# Fitting a minibinder to a Streptomyces recombinase

How do you grip a surface that mixes greasy side chains with polar groups that would otherwise sit happily in water? That is the problem posed by this site on a recombinase family protein from an unclassified Streptomyces. A binder must cover the nonpolar patches without stranding their polar neighbors.

The target, possibly one domain of the full protein: MQMRDECGQLELKPLLYGYMRVLSQMSEEEVRGVHARMEAYAQREGYVLASVFHEYAPETQWAFTELVDVVKRSAAHRVVVPALRDLGLSVPLQNALIVHLECVGGAHVVGLDEL

The starting minibinder, 71 residues long: DEKYKQMKFLVLYLLEQLEKIKNKEEKKILSKETYKMIKKIEKYEKKYGIEGGGGSIAKKAKKRFKEIIKN

Predicted starting complex, target first:
Amino acid sequence: MQMRDECGQLELKPLLYGYMRVLSQMSEEEVRGVHARMEAYAQREGYVLASVFHEYAPETQWAFTELVDVVKRSAAHRVVVPALRDLGLSVPLQNALIVHLECVGGAHVVGLDEL
Amino acid sequence: DEKYKQMKFLVLYLLEQLEKIKNKEEKKILSKETYKMIKKIEKYEKKYGIEGGGGSIAKKAKKRFKEIIKN
């Protein structure tokens, strides 16, 4: 009689967080549409979309700061943004925030517009 | 020790990106974040006795930060 060699599959999926900048002219429908795309990405890639952080003011990063802390505490594997420009308009700022999330939070950043 | 290396890498990378930014508003944003990281390193160095010397990353980073902001 053969011993069972099949390992149990892990039931827990890794966590994914979303981050998006919400511009004043975006409708609720547009925001919901971005959330739906993040959810579809999560399902396709095998993640649980735990929460989506919204950054409203262009000159602040309050939501980003909270995101880093939450990602670190939860050991989330990934952060998804609609586009890298949600992190910042200039490439140096985008790069800085991506590396910050990777170094401090431990999560990889993915842009939906690059898929 | 590995945490200190990670903080060193991050602050140096932030300084590099800060030097490249042309957008005035975003330079201000990254300046605030960079300075916060420098303060974190400084606090870490004080806690573990690395303060005040020529080996202080916080001291070197502050000097470079001021040079970048002056431009």

All structures and outcomes here are computed, not measured, so real binding may differ.

The binder starts with two helices against the site. The first runs along the target's helix from Pro92 to Cys103, while the second also reaches the target's Gly88–Ser90 loop, Glu59 and Gln61. Each trial mutates the best binder so far, the incumbent, and is compared with it.

## 1. Met37Arg

Does Met37Arg make the association less stable? Yes, it is predicted to be far less stable. Met37, on the binder's second helix, has no steady contact with the target, yet with arginine there the binder finds no reliable placement. No lost contact explains this, and the starting design stays.

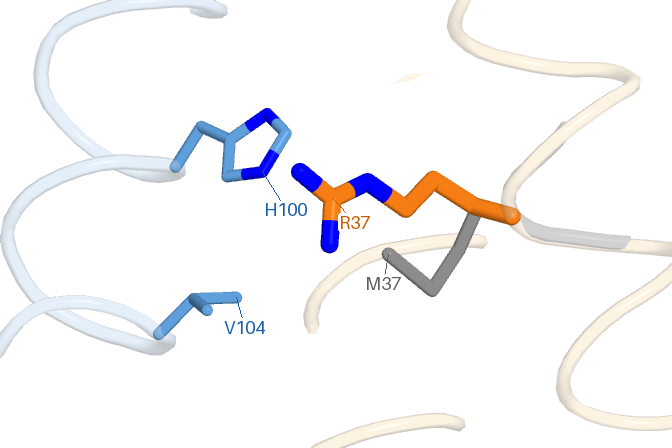
Met37Arg laid onto the earlier pose near target His100 and Val104, with the old side chain gray, the new one orange and target residues blue. Throughout, dashed lines are the polar contacts of just the one model drawn; the description keeps to bonds found in a majority of the models.

## 2. Phe9Tyr

True or false: Phe9Tyr makes a weaker binder? False, the prediction is a stronger one. On the first helix, phenylalanine rests against target Cys103, and tyrosine keeps that contact while adding Val99. The ring seems to cover more of this nonpolar patch, with no hydrogen bond to the target from its hydroxyl. This becomes the incumbent.

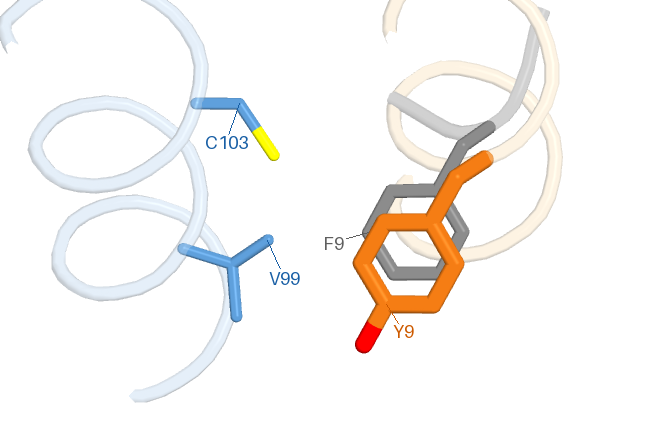
Phe9Tyr with target Val99 and Cys103.

## 3. Lys20Gln

Which way does Lys20Gln move binding? Sharply downward, in the prediction. Lysine, late in the first helix, lies against target Pro92, which glutamine only grazes. Binder Leu10 picks up target His100, but that does not compensate. Lysine's long hydrocarbon stem probably suits the proline ring better than a polar amide does.

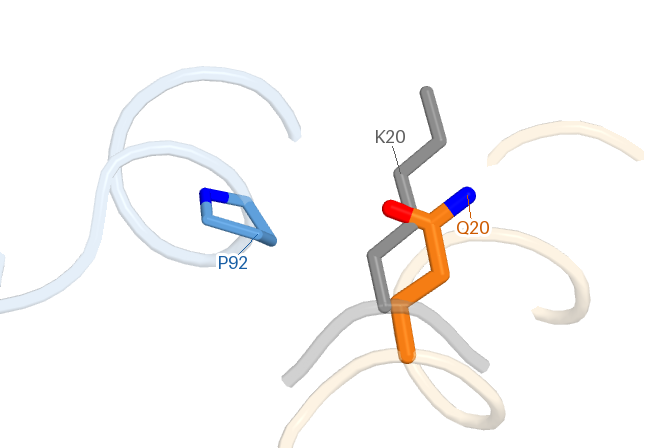
Lys20Gln with target Pro92.

## 4. Gln17Ile + Glu33Trp

Is Gln17Ile + Glu33Trp at least as good as the incumbent? No, it is predicted to fall far short. Gln17, on the first helix, nestles against target Pro92, Asn95 and Ala96, while Glu33, on the second, skims target His100. With both replaced, no convincing complex forms. Either the branched isoleucine or the bulky tryptophan could be responsible.

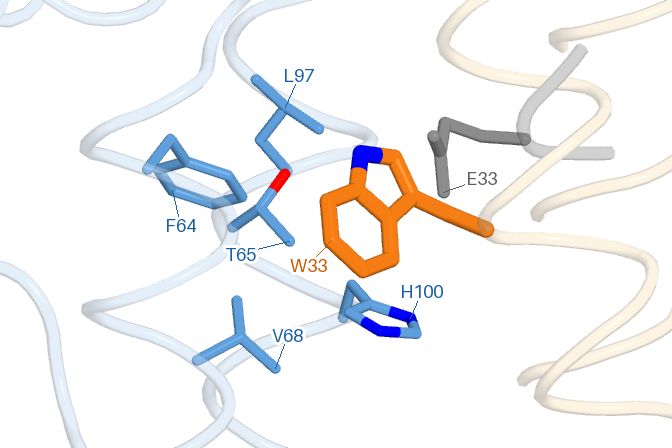
Glu33Trp with target Phe64, Thr65, Val68, Leu97 and His100.

## 5. Leu14Asp

Does Leu14Asp destabilize the association? Yes, heavily, according to the prediction. The first-helix leucine sits on target Ala96. Aspartate gives that up to touch and hydrogen-bond with target His100, which binder Leu10 also contacts. One hydrogen bond is probably poor payment for losing nonpolar cover and bringing a charge into the interface.

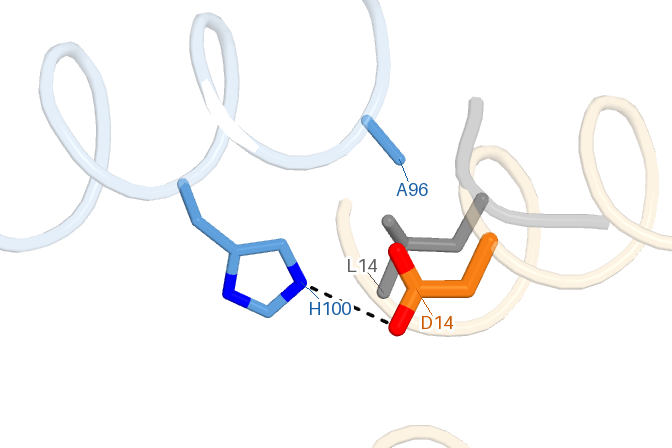
Leu14Asp with target Ala96 and His100.

## 6. Tyr13Ala + Glu25Ile

True or false: Tyr13Ala + Glu25Ile weakens the binder? True, predicted binding is much weaker. Tyr13, on the first helix, covers target Asn95 and Val99, whereas alanine merely brushes Ala96. On the second helix, position 25 loses its contact with target Glu59, and the whole binder shifts. Losing the ring is a plausible cause, but the two mutations cannot be separated.

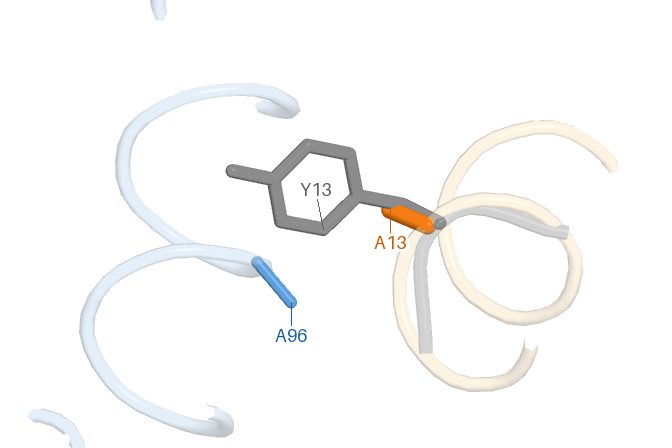
Tyr13Ala with target Ala96, the old binder laid onto the new pose.

## 7. Glu25Lys

In which direction does Glu25Lys push binding? Predicted binding drops steeply. Like the glutamate it replaces, lysine lies against target Glu59, and it adds a salt bridge, while binder Leu10 gains target His100. These contacts look favorable and do not explain the loss. Pairing opposite charges is no guarantee of improvement.

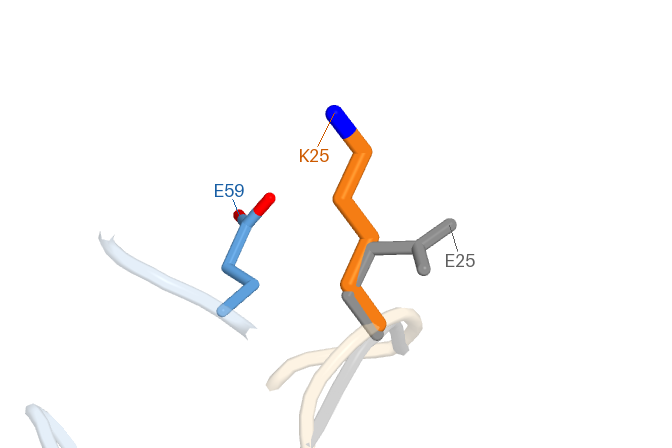
Glu25Lys with target Glu59.

## 8. Ile29Val

Does Ile29Val clear the bar set by the incumbent? No, it is expected to miss by a wide margin. The second-helix isoleucine leans on target Glu59, and with valine the binder has no dependable pose. That is a large response to removing one carbon, and the contacts offer little explanation.

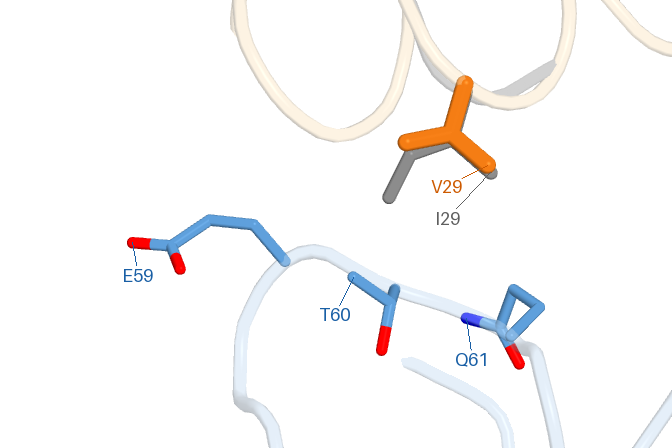
Ile29Val laid onto the earlier pose, with target Glu59, Thr60 and Gln61.

## 9. Tyr13His + Glu33Ile

Does Tyr13His + Glu33Ile make the complex less stable? No, it is predicted to become more stable. Histidine keeps tyrosine's contacts with target Asn95 and Val99 and adds a hydrogen bond to the Asn95 backbone. Ile33 lightly touches target Leu97 as well as His100, and binder Leu10 settles against that histidine.

A compact polar ring may suit the asparagine, and an uncharged side chain may suit the leucine. Neither mutation can claim the credit alone, and both pass into the new incumbent.

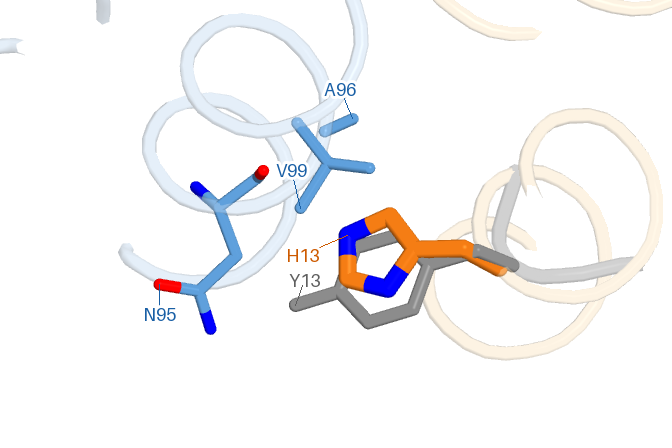
Tyr13His with target Asn95, Ala96 and Val99.

## 10. Leu14Ile

True or false: Leu14Ile gives a weaker binder? True, it is modelled as weaker. Where leucine sits firmly on target Ala96, isoleucine only grazes Ala96 and His100, and binder His13 stops packing against target Asn95. Taken with the aspartate result, this suggests that position 14 needs leucine's shape as well as its greasiness.

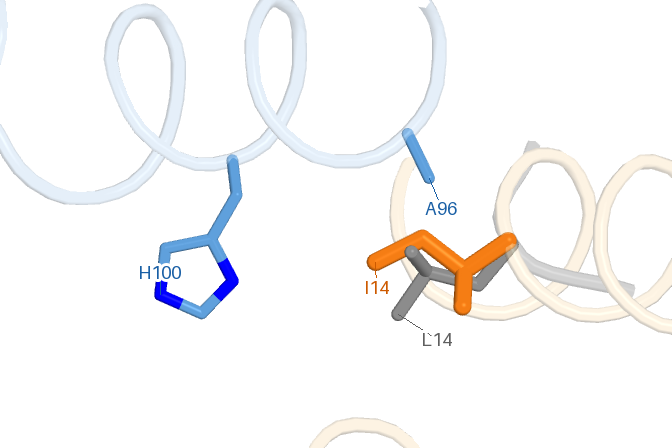
Leu14Ile with target Ala96 and His100.

## 11. Glu26Gln + Leu30Gln

Where does Glu26Gln + Leu30Gln take binding? Far downward, by prediction. On the second helix, Glu26 touches target Gly88, Leu89 and Leu93, and hydrogen-bonds to the backbone of Leu89 and Ser90 and to the serine's side chain. Leu30 covers target Leu93 and Ala96. The double mutant has no credible docked position, perhaps because it gives up both a charged acceptor and a nonpolar contact.

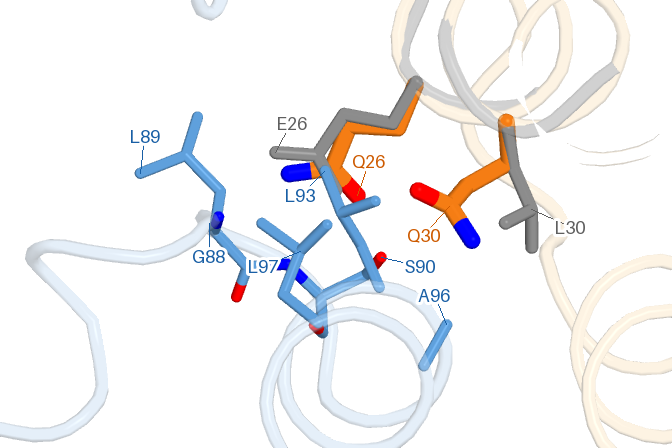
Glu26Gln + Leu30Gln laid onto the earlier pose, with target Gly88, Leu89, Ser90, Leu93, Ala96 and Leu97.

## 12. Gln17Tyr + Ile29Thr

Does Gln17Tyr + Ile29Thr measure up to the incumbent? No, the prediction puts it far below. Gln17 fits against target Pro92, Asn95 and Ala96, and Ile29 against target Glu59 and Gln61, but the variant cannot be placed with confidence. Tyrosine may crowd the target helix, though this trial alone cannot assign blame.

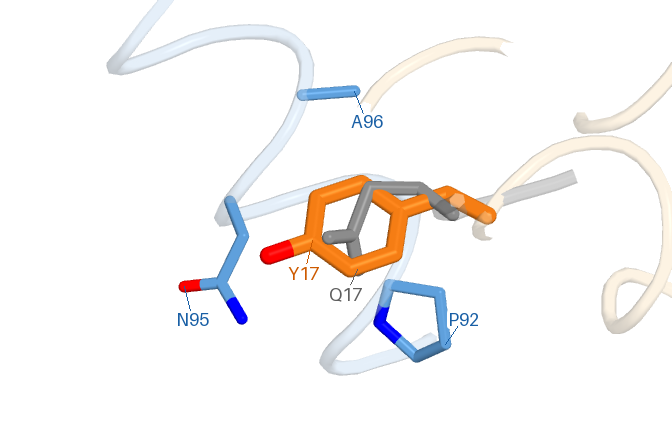
Gln17Tyr with target Pro92, Asn95 and Ala96.

## 13. Glu26Asp

Does Glu26Asp loosen the association? Yes, the computed complex is less stable. Aspartate preserves the hydrogen bonds to target Leu89 and Ser90 and the contact with Leu93, but no longer packs against Gly88 or Leu89. Binder Ile29 gains target Leu93 without making up the difference. Glutamate's extra carbon apparently lets it bond to the loop and lie snugly against it too.

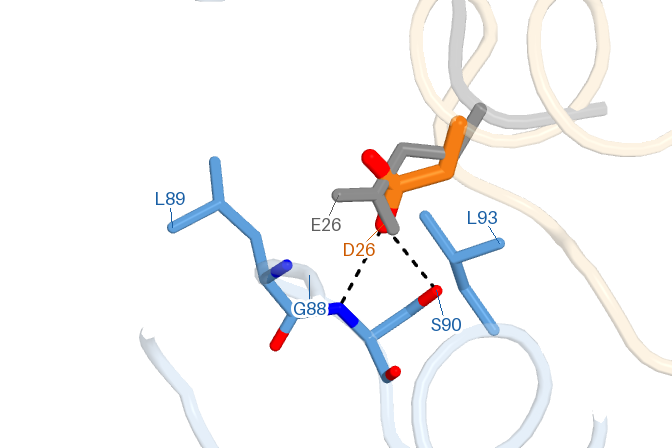
Glu26Asp with target Gly88, Leu89, Ser90 and Leu93.

## 14. Gln17Trp

True or false: Gln17Trp weakens binding? True, and the predicted loss is large. Glutamine's fit against target Pro92, Asn95 and Ala96 gives way to a binder with no settled position. Every replacement so far at 17 has been branched or bulky, and less polar, so the spot probably favors a slim, flexible, polar side chain.

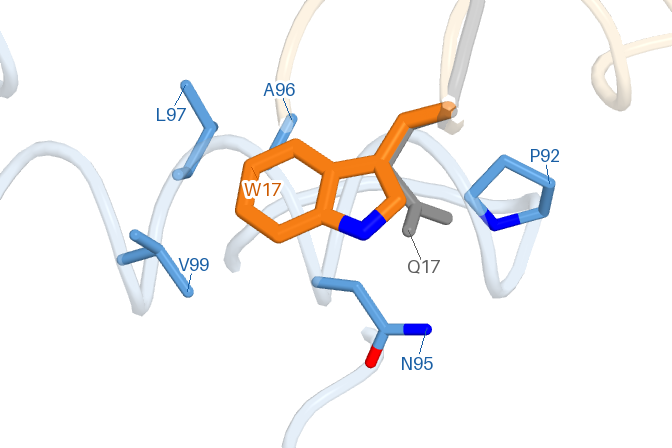
Gln17Trp laid onto the earlier pose, with target Pro92, Asn95, Ala96, Leu97 and Val99.

## 15. Met37Arg

Which way does Met37Arg move binding in the present incumbent? Upward: predicted binding improves. Methionine still has no steady partner, whereas arginine now lies against target His100. This variant becomes the incumbent.

The same mutation did badly in trial 1, before the binder had Tyr9, His13 and Ile33. Perhaps those secure the pose enough for arginine to help, or losing Glu33, one helical turn away, frees it to face the target.

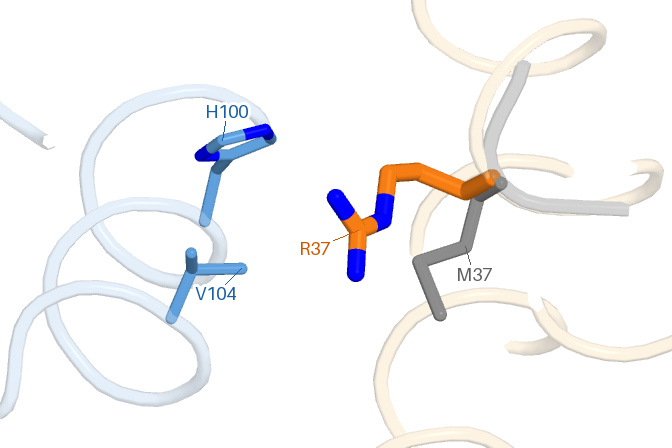
Met37Arg with target His100 and Val104.

## 16. Ile29Thr

Is Ile29Thr at least as good as the incumbent? Yes, it is predicted to roughly match it, so the incumbent stays. Threonine keeps the contact with target Gln61 and drops Glu59. This points toward Tyr17 as the trouble in trial 12, although the binder has since gained Arg37. Similarly sized valine fared badly in an earlier binder, so tolerance here may depend on context.

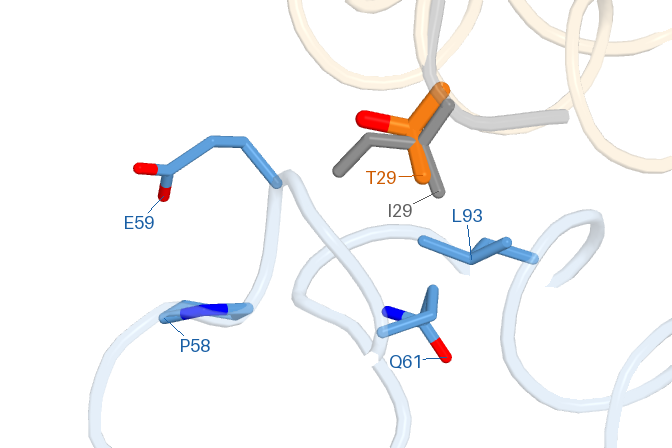
Ile29Thr with target Pro58, Glu59, Gln61 and Leu93.

## 17. Leu10Met + Glu26Ile

Does Leu10Met + Glu26Ile make the association less stable? Yes, far less in the prediction. Leu10, on the first helix, spans target Val99, His100 and Cys103, while Glu26 holds the target loop. The variant yields no trustworthy pose. Isoleucine's side chain cannot hydrogen-bond to target Leu89 or Ser90, a likely cause, though methionine may contribute.

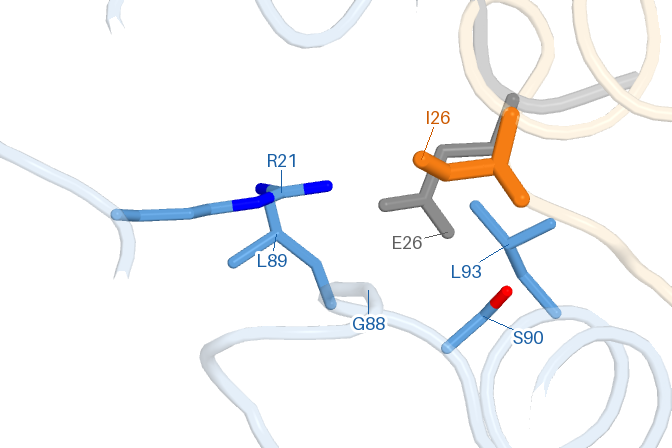
Glu26Ile laid onto the earlier pose, with target Arg21, Gly88, Leu89, Ser90 and Leu93.

## 18. Lys20Ile

True or false: Lys20Ile makes the binder weaker? False, its predicted binding barely shifts. Isoleucine takes over lysine's contact with target Pro92, while binder Leu30 loses target Ala96. Alongside the glutamine result, this suggests that hydrocarbon against the proline matters more than charge. The incumbent keeps its lysine.

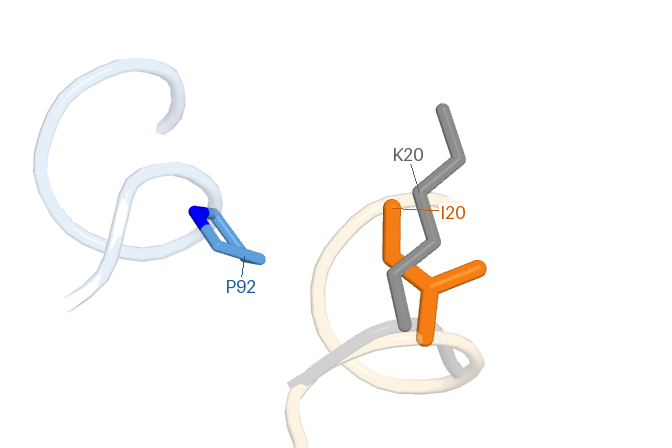
Lys20Ile with target Pro92.

## 19. Ile21Val

In which direction does Ile21Val move binding? Neither, as far as the prediction can tell. From the loop between the binder's two helices, both side chains reach target Pro92, so isoleucine's extra carbon seems dispensable. The incumbent stays.

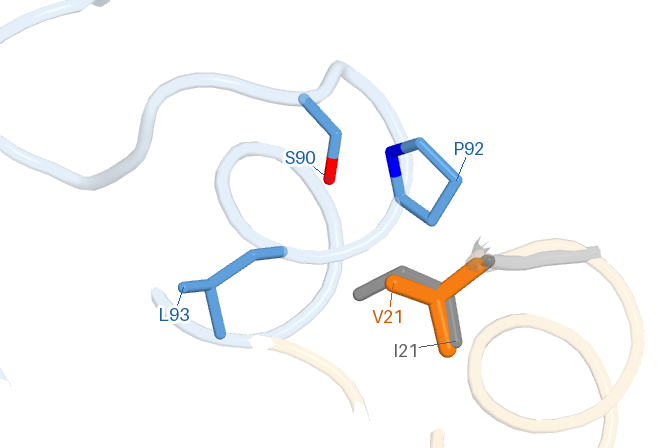
Ile21Val with target Ser90, Pro92 and Leu93.

## What this target wants

The best design carries Phe9Tyr + Tyr13His + Glu33Ile + Met37Arg. It is predicted to bind far better than the start, with a confidently modelled interface.

Its sequence: DEKYKQMKYLVLHLLEQLEKIKNKEEKKILSKITYKRIKKIEKYEKKYGIEGGGGSIAKKAKKRFKEIIKN

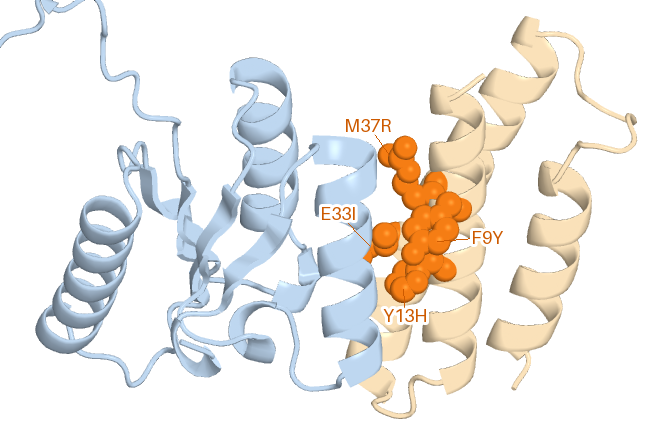
The final complex, with the target pale blue, the binder pale orange and side chains that differ from the start as orange spheres.

Along the target helix, the predictions favor close, mostly nonpolar cover: binder Tyr9 and Leu10 over target Val99 and Cys103, binder Leu14 on target Ala96, and binder Leu30 on target Leu93 and Ala96. Binder positions 20 and 21 do well with hydrocarbon against target Pro92.

They also favor well-fitted polar groups. Binder Glu26 has the reach to hydrogen-bond and pack against the target loop, and slim Gln17 fits beside target Asn95. Binder His13, introduced together with Ile33, bonds to that asparagine's backbone. Binder Arg37 helps at target His100, but only with the other improvements in place, and in that setting position 29 accepts isoleucine or threonine.

The changes to avoid, on these predictions, are bulk at binder position 17, aspartate or isoleucine at 14, glutamine at 20, lysine at 25, valine at 29, and shortening Glu26 or, probably, removing its charge. A new hydrogen bond or salt bridge is not enough by itself, and the predictions favor keeping the existing fit intact while adding to it.